# Reading a minibinder's interface with exodeoxyribonuclease 7

The target is the small subunit of exodeoxyribonuclease 7 from Nitrosomonadaceae: MRKKSSSNKEETALHPPPENFETATAELEQIVAGMETGQMSLEDALSAYKRGVELLQYCQNILKNSQQQIKILEADMLKHFSPAEHDAS

The starting binder has 65 residues and two helices: MSEEEKKEIRKQIEEVIKELEKTLEELEEALKKAKDPKEKKKIKKFISIYKRVMNVLKKIAKKLQ

Structure prediction before any mutation:
């Protein structure tokens, strides 16, 4: 039950993780276009759905990391405006 | 695929759709706050993709009924 035959690791990872936001969105667009045709078998559509969710989560994490860094910077800028002005002149 | 498997997958897809809707709202908020045009472009592109994915997932969930 814990294990199937084959598929222990990289074999099931026919879909390597994306390298960056642009690559991930490009793959997402391809997957969505295929799904939009409505001509996939049920099995293919479920596979595309699973990959799409992975890519969406990956892109969401990238954007969240950027937003968190921006939030920290915004809070610092409100309290640390002096460093920026300090350097301006 | 059994009727029970279809029902379970349909539930999972519907839960994913709800999470996508929540994230989409966060993305639209982030778009309003974004200052950098390059960042705005990324967010707009991602919003468009999210909307298309949600539409497709709704269609798949409907087929699994």
């Amino acid at each position: 039950m814990r294990k199937k035959s084959s598929s222990n690791k990289e074999e099931t990872a026919l879909h390597p993780p994306p390298e960056n936001f642009e690559t991930a969105t490009a793959e997402l667009e391809q997957i969505v276009a295929g799904m939009e045709t409505g001509q996939m078998s049920l099995e293919d559509a479920l596979s595309a759905y699973k990959r799409g969710v992975e890519l969406l989560q990956y892109c969401q994490n990238i954007l969240k990391n950027s937003q968190q860094q921006i939030k920290i910077l915004e809070a610092d800028m409100l309290k640390h405006f002096s460093p920026a002005e300090h350097d301006a002149s | 695929m059994s009727e029970e498997e279809k029902k379970e997958i349909r539930k999972q897809i519907e839960e994913v759709i709800k999470e996508l809707e929540k994230t989409l709202e966060e993305l639209e908020e982030a778009l309003k706050k974004a200052k950098d045009p390059k960042e705005k472009k990324k967010i707009k592109k991602f919003i468009s993709i999210y909307k298309r994915v949600m539409n497709v997932l709704k269609k798949i969930a409907k087929k699994l009924q």

The site is a mostly helical surface running from target Phe21 to Gln67, where nonpolar residues such as Leu28, Leu46 and Leu56 mix with the acidic Glu22, Glu29 and Glu36. Every structure and binding outcome here is computed, and none is measured. Each step mutates the template, meaning the best design so far.

## Binder helix 2 and the loop before it

Problem 1. Binder Ala30 and Glu39 graze target Gln67 and Ser66, respectively, while binder Lys42 rests on target Phe21. What do A30H, E39A and K42S do?

Solution. They are predicted to destabilize the complex. No reliable pose emerges, though serine may be too short to cover target Phe21.

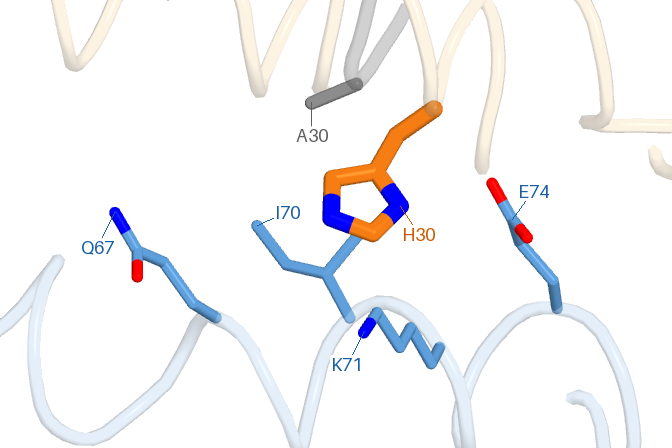
A30H near target Gln67 and Ile70, with the old side chain gray, the new one orange and target residues blue. Only one of the repeated predictions is pictured each time, with dashes for its possible hydrogen bonds; some don't hold up in repeat predictions, and the text doesn't count them.

Problem 2. Binder Lys35, in the loop, makes no lasting target contact. What follows from K35E?

Solution. The charge reversal is predicted to be neutral, probably because glutamate also stays clear of the target.

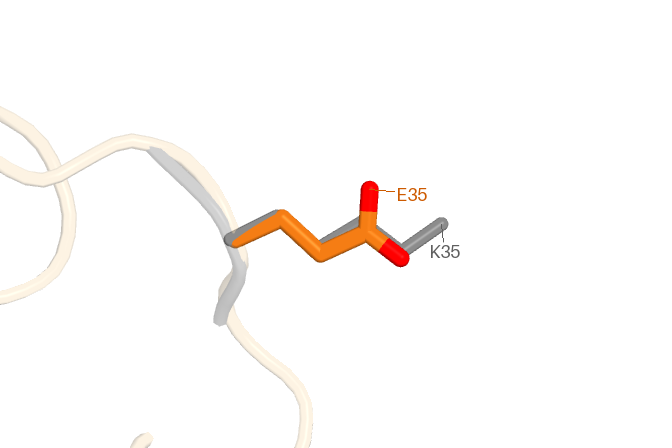
K35E, with no target residue close enough to draw.

Problem 3. Binder Ala30 grazes target Gln67, binder Lys42 meets target Phe21, and binder Val56 lies on target Met35 and Glu36. How do A30E, K42R and V56I fare?

Solution. The set is predicted to be neutral. Binder Glu30 hydrogen-bonds to target Gln67, binder Arg42 keeps the ring contact, and binder Ile56 adds target Val32. Extra contacts need not bring a gain.

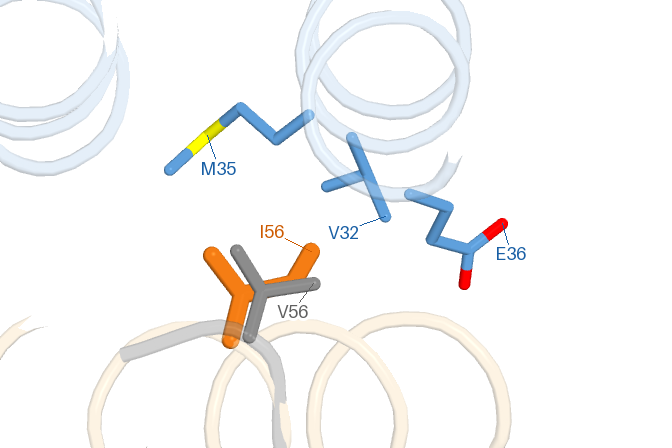
V56I beside target Val32, Met35 and Glu36.

Problem 4. Binder Ala34 has no steady partner, and binder Ile49 sits against target Thr25, Leu28 and Glu29. What do A34E and I49L do?

Solution. They are predicted to stabilize the complex greatly, and both enter the template. Binder Leu49 keeps the same neighbors, binder Glu34 brushes target Gln67, and binder Arg52 gains a salt bridge to target Glu29. Leucine's shape may fit better, but neither mutation is tested alone.

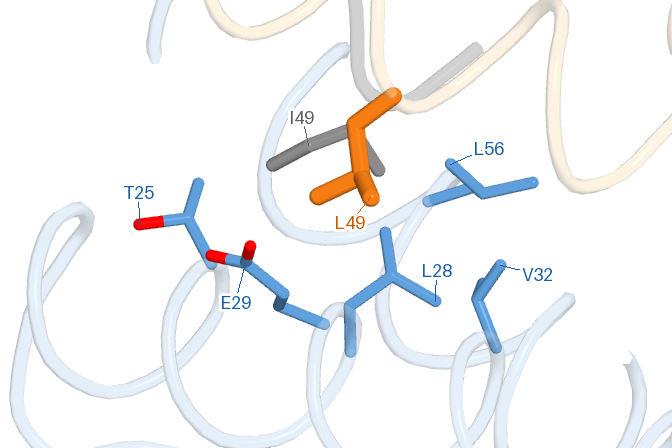
I49L among target Thr25, Leu28 and Glu29.

Problem 5. Binder Met1 skims target Leu42, binder Lys42 covers target Phe21, and binder Leu57 meets target Tyr49. What about M1T, K42E and L57W?

Solution. This combination is predicted to be deleterious. Binder Trp57 spreads from target Met35 to Leu56, but binder Thr1 loses contact, binder Glu42 only grazes target Phe21, and binder Phe46 leaves target Leu56. Tryptophan may crowd the interface, and the new acid may repel target Glu22.

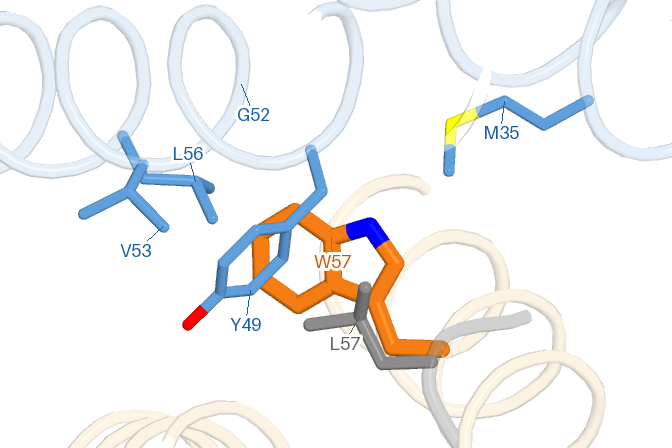
L57W with target Met35, Tyr49, Val53 and Leu56.

Problem 6. Binder Glu34 brushes target Gln67, binder Leu49 contacts target Thr25, Leu28 and Glu29, and binder Leu64 meets target Leu42. What follows from E34Q, L49K and L64R?

Solution. Severe destabilization is predicted, with no dependable pose. Placing charges against the target's leucines is a plausible cause.

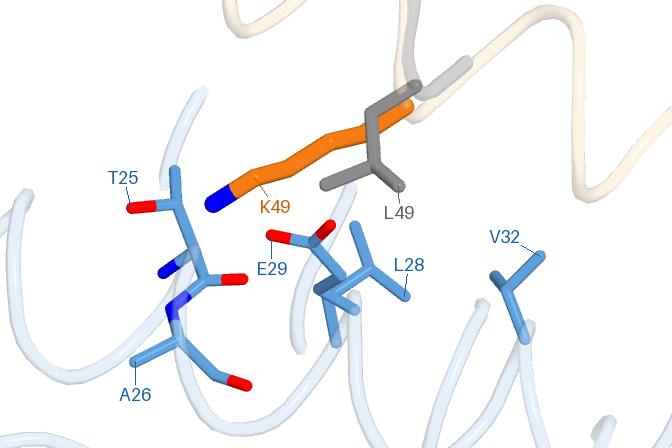
L49K overlaid on the template's pose, near target Thr25, Leu28 and Glu29.

Problem 7. Binder Phe46 nestles among target Phe21, Leu56, Cys59, Gln60 and Leu63. Binder Leu49 adjoins target Leu28, and binder Val56 adjoins target Met35. How do F46Y, L49F and V56A fare?

Solution. They are predicted to be strongly deleterious, and the pose is uncertain. The larger side chains may overfill their sites while alanine leaves a gap.

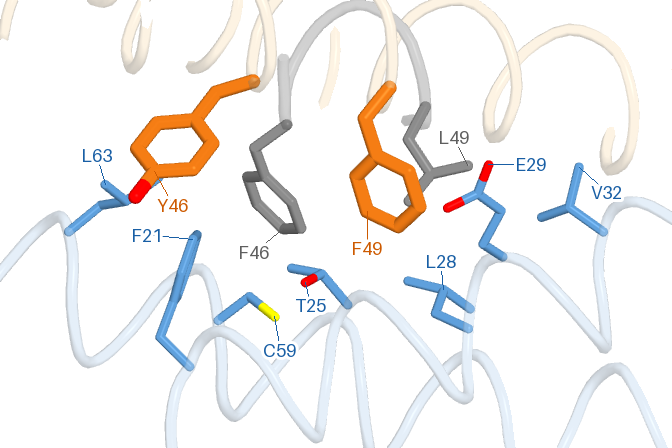
F46Y and L49F near target Phe21, Leu28, Cys59 and Leu63.

Problem 8. Binder Arg52 lies on target Val32 and forms salt bridges to target Glu29 and Glu36. What does R52K do?

Solution. This mutation is predicted to destabilize the complex. Lysine keeps target Glu29 and Val32 but loses Glu36, and the pose shifts, bringing binder Glu19 near the like-charged target Asp76. Arginine's broad guanidinium group probably spans the acids better.

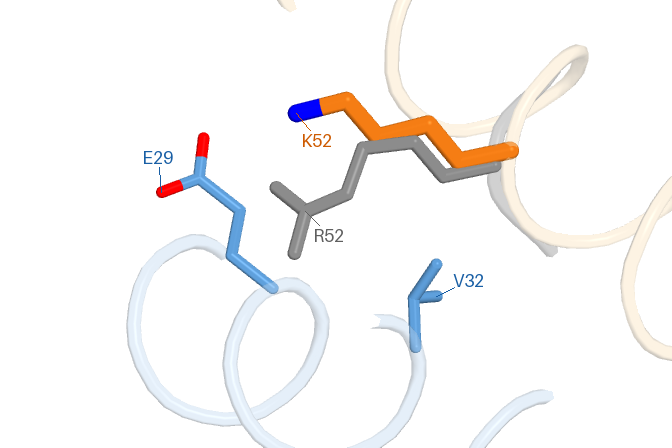
R52K beside target Glu29 and Val32.

## Around target Tyr49 and Gln67

Problem 9. Binder Ile60 lightly touches target Met35, Leu42 and Ala45. What does I60L do?

Solution. The swap is predicted to be beneficial and joins the template. Leucine settles against target Ala45, Leu46 and Tyr49. Branching farther from the backbone likely puts its bulk where this nonpolar patch has room.

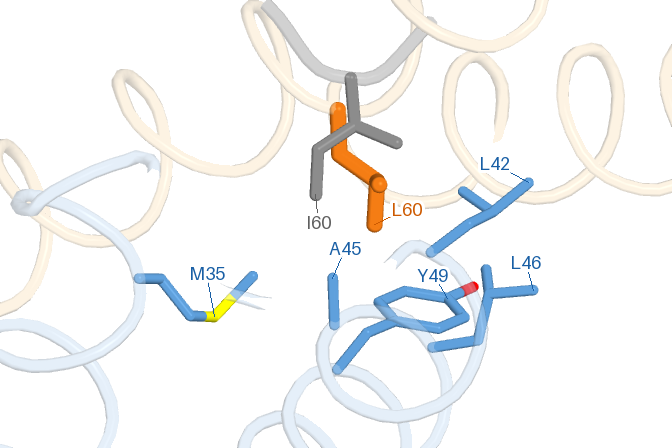
I60L with target Ala45, Leu46 and Tyr49.

Problem 10. Binder Ile9 contacts target Leu46, binder Glu39 skims target Ser66, and binder Lys42 meets target Phe21. What about I9Y, E39F and K42R?

Solution. Together they are predicted to stabilize the complex, and all carry forward. Binder Tyr9 adds a hydrogen bond to target Lys50, binder Phe39 leans on target Gln67, and binder Arg42 pairs with target Glu22. Each may help, although K42R also appears in neutral step 3.

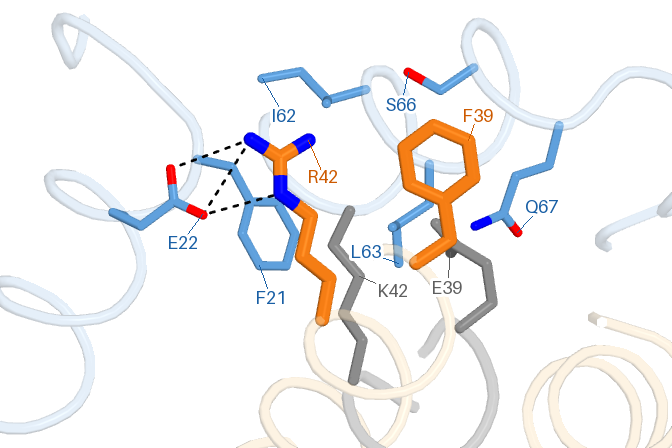
K42R and E39F with target Phe21, Glu22, Ser66 and Gln67.

Problem 11. Binder Val16 touches target His80, binder Glu26 meets target Ile72 and Leu73, and binder Tyr50 lies on target Leu56. How do V16A, E26D and Y50W fare?

Solution. A deleterious effect is predicted. Binder Trp50 adds target Gln60, but both shortened residues lose their packing, and binder Gln12 releases target Tyr49. Those losses may outweigh the added contact.

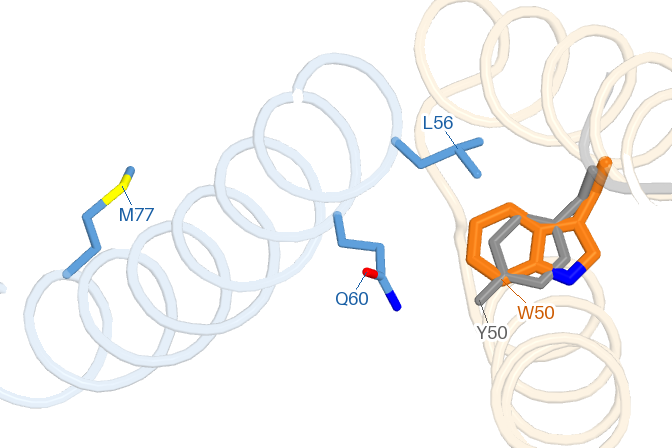
Y50W near target Leu56, Gln60 and Met77.

Problem 12. Binder Phe39 leans on target Gln67, binder Ile43 grazes target Leu63 and Ile70, and binder Leu60 covers target Ala45 and Tyr49. What do F39Q, I43F and L60A do?

Solution. They are predicted to destabilize the complex sharply. Binder Phe43 fits against target Leu63, Gln67 and Ile70, but binder Gln39 makes only glancing contact and binder Ala60 makes no steady one. Given step 9, vacating leucine's patch is a likely contributor.

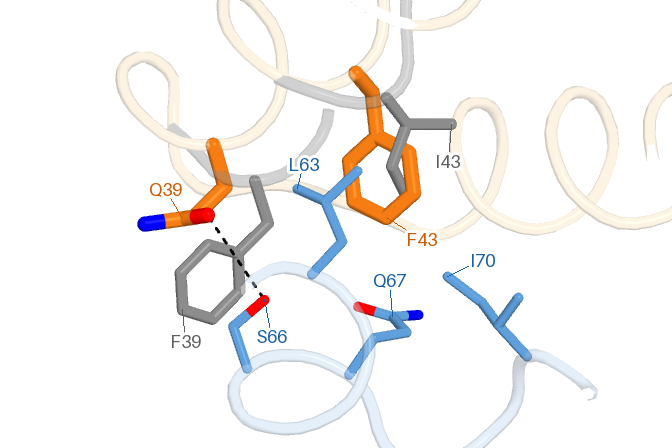
I43F and F39Q near target Leu63, Ser66, Gln67 and Ile70.

Problem 13. Binder Gln12 hydrogen-bonds to target Tyr49 and the His80 backbone, binder Lys40 has no regular partner, and binder Tyr50 contacts target Leu56. What follows from Q12E, K40R and Y50T?

Solution. The trio is predicted to be beneficial and becomes part of the template. Binder Glu12 retains only target Tyr49, binder Arg40 stays free, and binder Thr50 just brushes target Leu56. These contacts do not explain the gain.

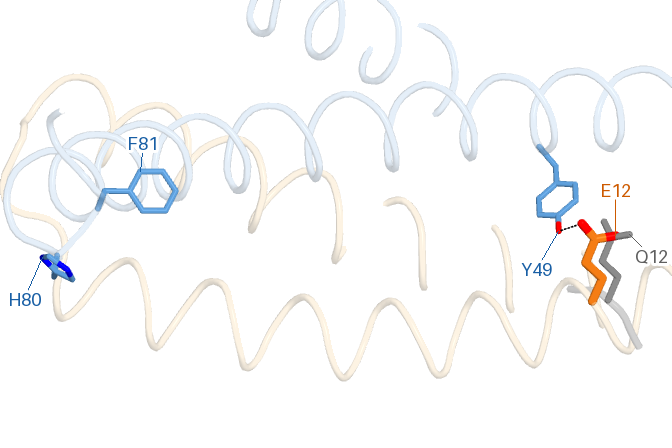
Q12E with target Tyr49, His80 and Phe81.

Problem 14. Binder Val16 and Leu57 both rest on target Tyr49. What about V16T and L57Y?

Solution. The pair is predicted to be neutral. Binder Thr16 hydrogen-bonds to target Tyr49, and binder Tyr57 to its backbone. These bonds may only repay the cost of removing water from the hydroxyls.

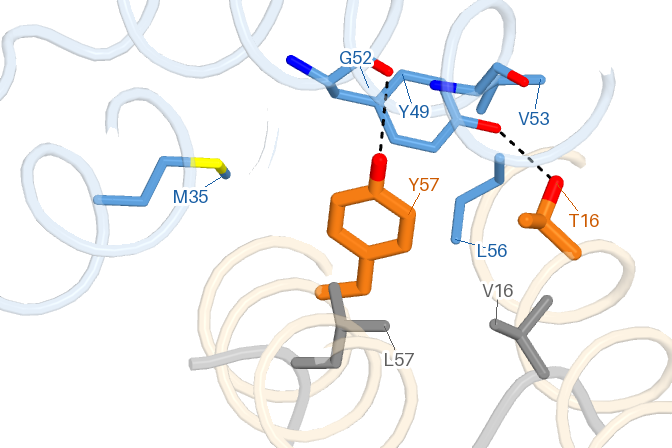
L57Y and V16T around target Tyr49 and Met35.

## The target's acidic edge and Phe21

Problem 15. Binder Arg42 engages target Phe21 and Glu22, binder Val56 meets target Met35 and Glu36, and binder Lys63 skims target Gly38 and Met40. How do R42I, V56L and K63R fare?

Solution. They are predicted to be highly deleterious. Binder Leu56 adds target Val32, and binder Arg63 hydrogen-bonds to the target Met40 backbone. However, binder Ile42 cannot pair with target Glu22, and binder Phe46 and Leu49 each lose some packing. The missing salt bridge may contribute.

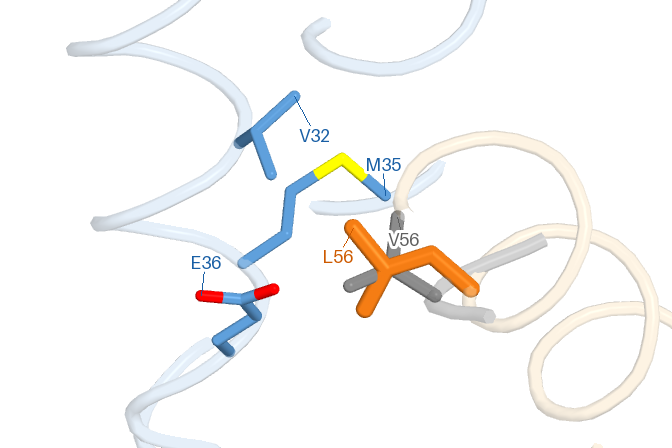
V56L beside target Val32, Met35 and Glu36.

Problem 16. Binder Ile43 grazes target Leu63, binder Val56 lies on target Met35 and Glu36, and binder Leu57 meets target Tyr49. What do I43A, V56L and L57Y do?

Solution. Their net effect is predicted to be neutral. Binder Ala43 still grazes target Leu63, binder Leu56 again reaches target Val32, and binder Tyr57 bonds to the target Tyr49 backbone. Leucine seems tolerated, which shifts suspicion in step 15 toward R42I or K63R.

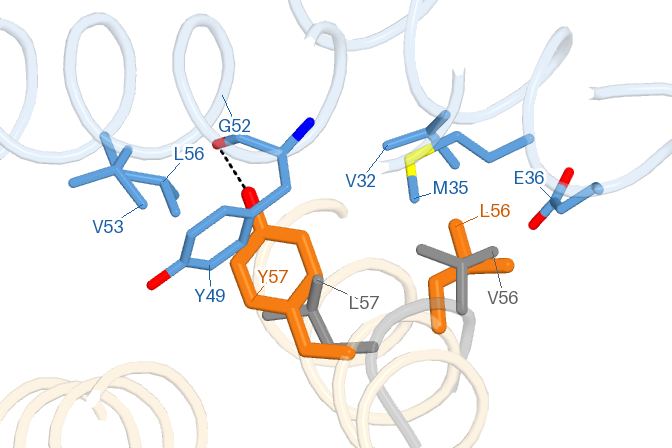
V56L and L57Y with target Val32, Met35, Glu36 and Tyr49.

Problem 17. Binder Glu25 and Lys33 make no persistent target contacts. What about E25K and K33E?

Solution. Exchanging these charges is predicted to be neutral, presumably because both stay outside the interface.

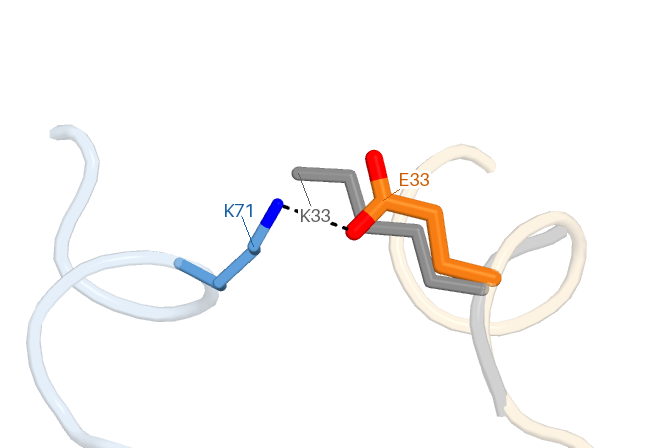
K33E near target Lys71.

Problem 18. Binder Arg42 pairs with target Glu22, binder Arg52 bridges target Glu29 and Glu36, and binder Val56 meets target Met35. What follows from R42L, R52I and V56H?

Solution. The mutations are predicted to destabilize the complex heavily, leaving no trustworthy pose. Removing both arginines probably deprives the target's acids of important partners.

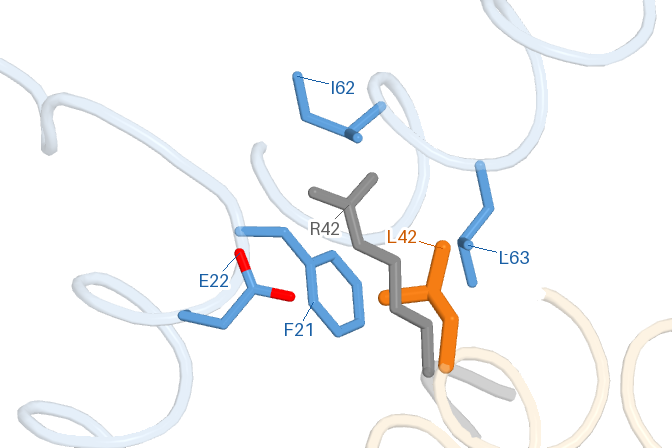
R42L overlaid on the template's pose, near target Phe21 and Glu22.

Problem 19. Binder Ile43 skims target Leu63, binder Phe46 fills the space between target Phe21, Leu56 and Leu63, and binder Leu49 contacts target Thr25, Leu28 and Glu29. How do I43F, F46V and L49Q fare?

Solution. The set is predicted to be deleterious. Binder Phe43 lies on target Leu63 and Gln67, and binder Gln49 hydrogen-bonds to target Glu29 and the Thr25 backbone. Binder Val46, however, keeps only target Phe21 and Leu63. The new contacts apparently cannot replace the lost nonpolar packing.

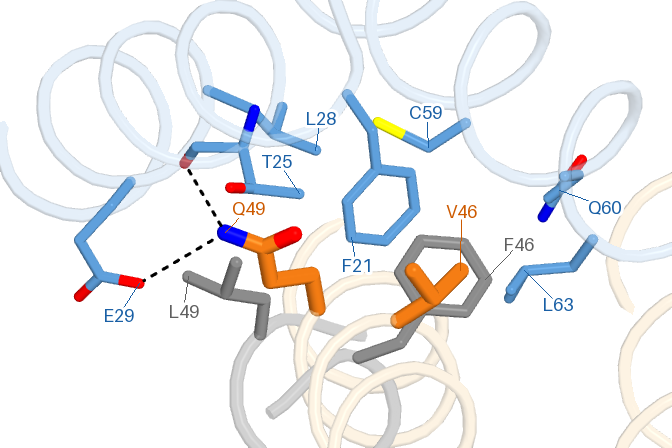
F46V and L49Q among target Phe21, Thr25, Glu29 and Leu63.

## What the target wants

The best design comes from step 13 and carries I9Y, Q12E, A34E, E39F, K40R, K42R, I49L, Y50T and I60L. Its complex is confidently modelled and predicted to be far more stable than the starting one.

Its sequence is: MSEEEKKEYRKEIEEVIKELEKTLEELEEALKKEKDPKFRKRIKKFISLTKRVMNVLKKLAKKLQ

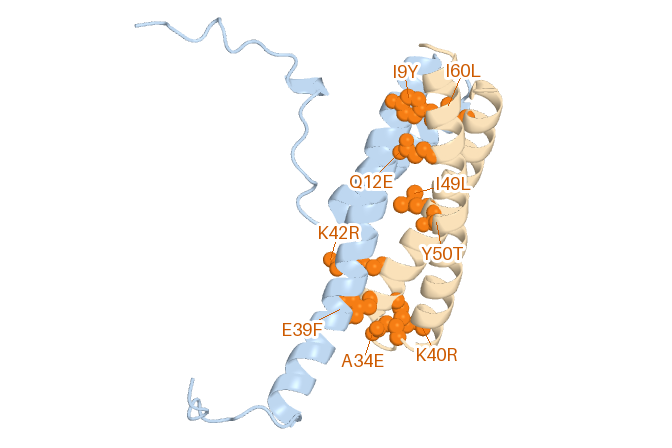
The final complex, with the target pale blue, the binder pale orange and mutated side chains as orange spheres.

The predictions favor a well-fitted nonpolar stripe along binder helix 2: Phe46 between target Phe21 and Leu63, Leu49 against target Leu28, Leu60 on target Ala45, Leu46 and Tyr49, and Leu64 on target Leu42. Binder position 56 appears to accept valine, isoleucine or leucine, and position 57 leucine or tyrosine.

Along the acidic edge, they favor binder Arg52 between target Glu29 and Glu36, and binder Arg42 beside target Phe21 and Glu22. On helix 1, binder Tyr9 and Glu12 supply hydrogen bonds to target Lys50 and Tyr49, respectively.

They disfavor shrinking binder Phe46 or Leu60, making Leu49 polar or aromatic, swapping Arg52 even for lysine, and removing the positive charge at binder position 42. Only the preferences for leucine over isoleucine at 60 and arginine over lysine at 52 rest on isolated mutations; the others are inferred from combinations.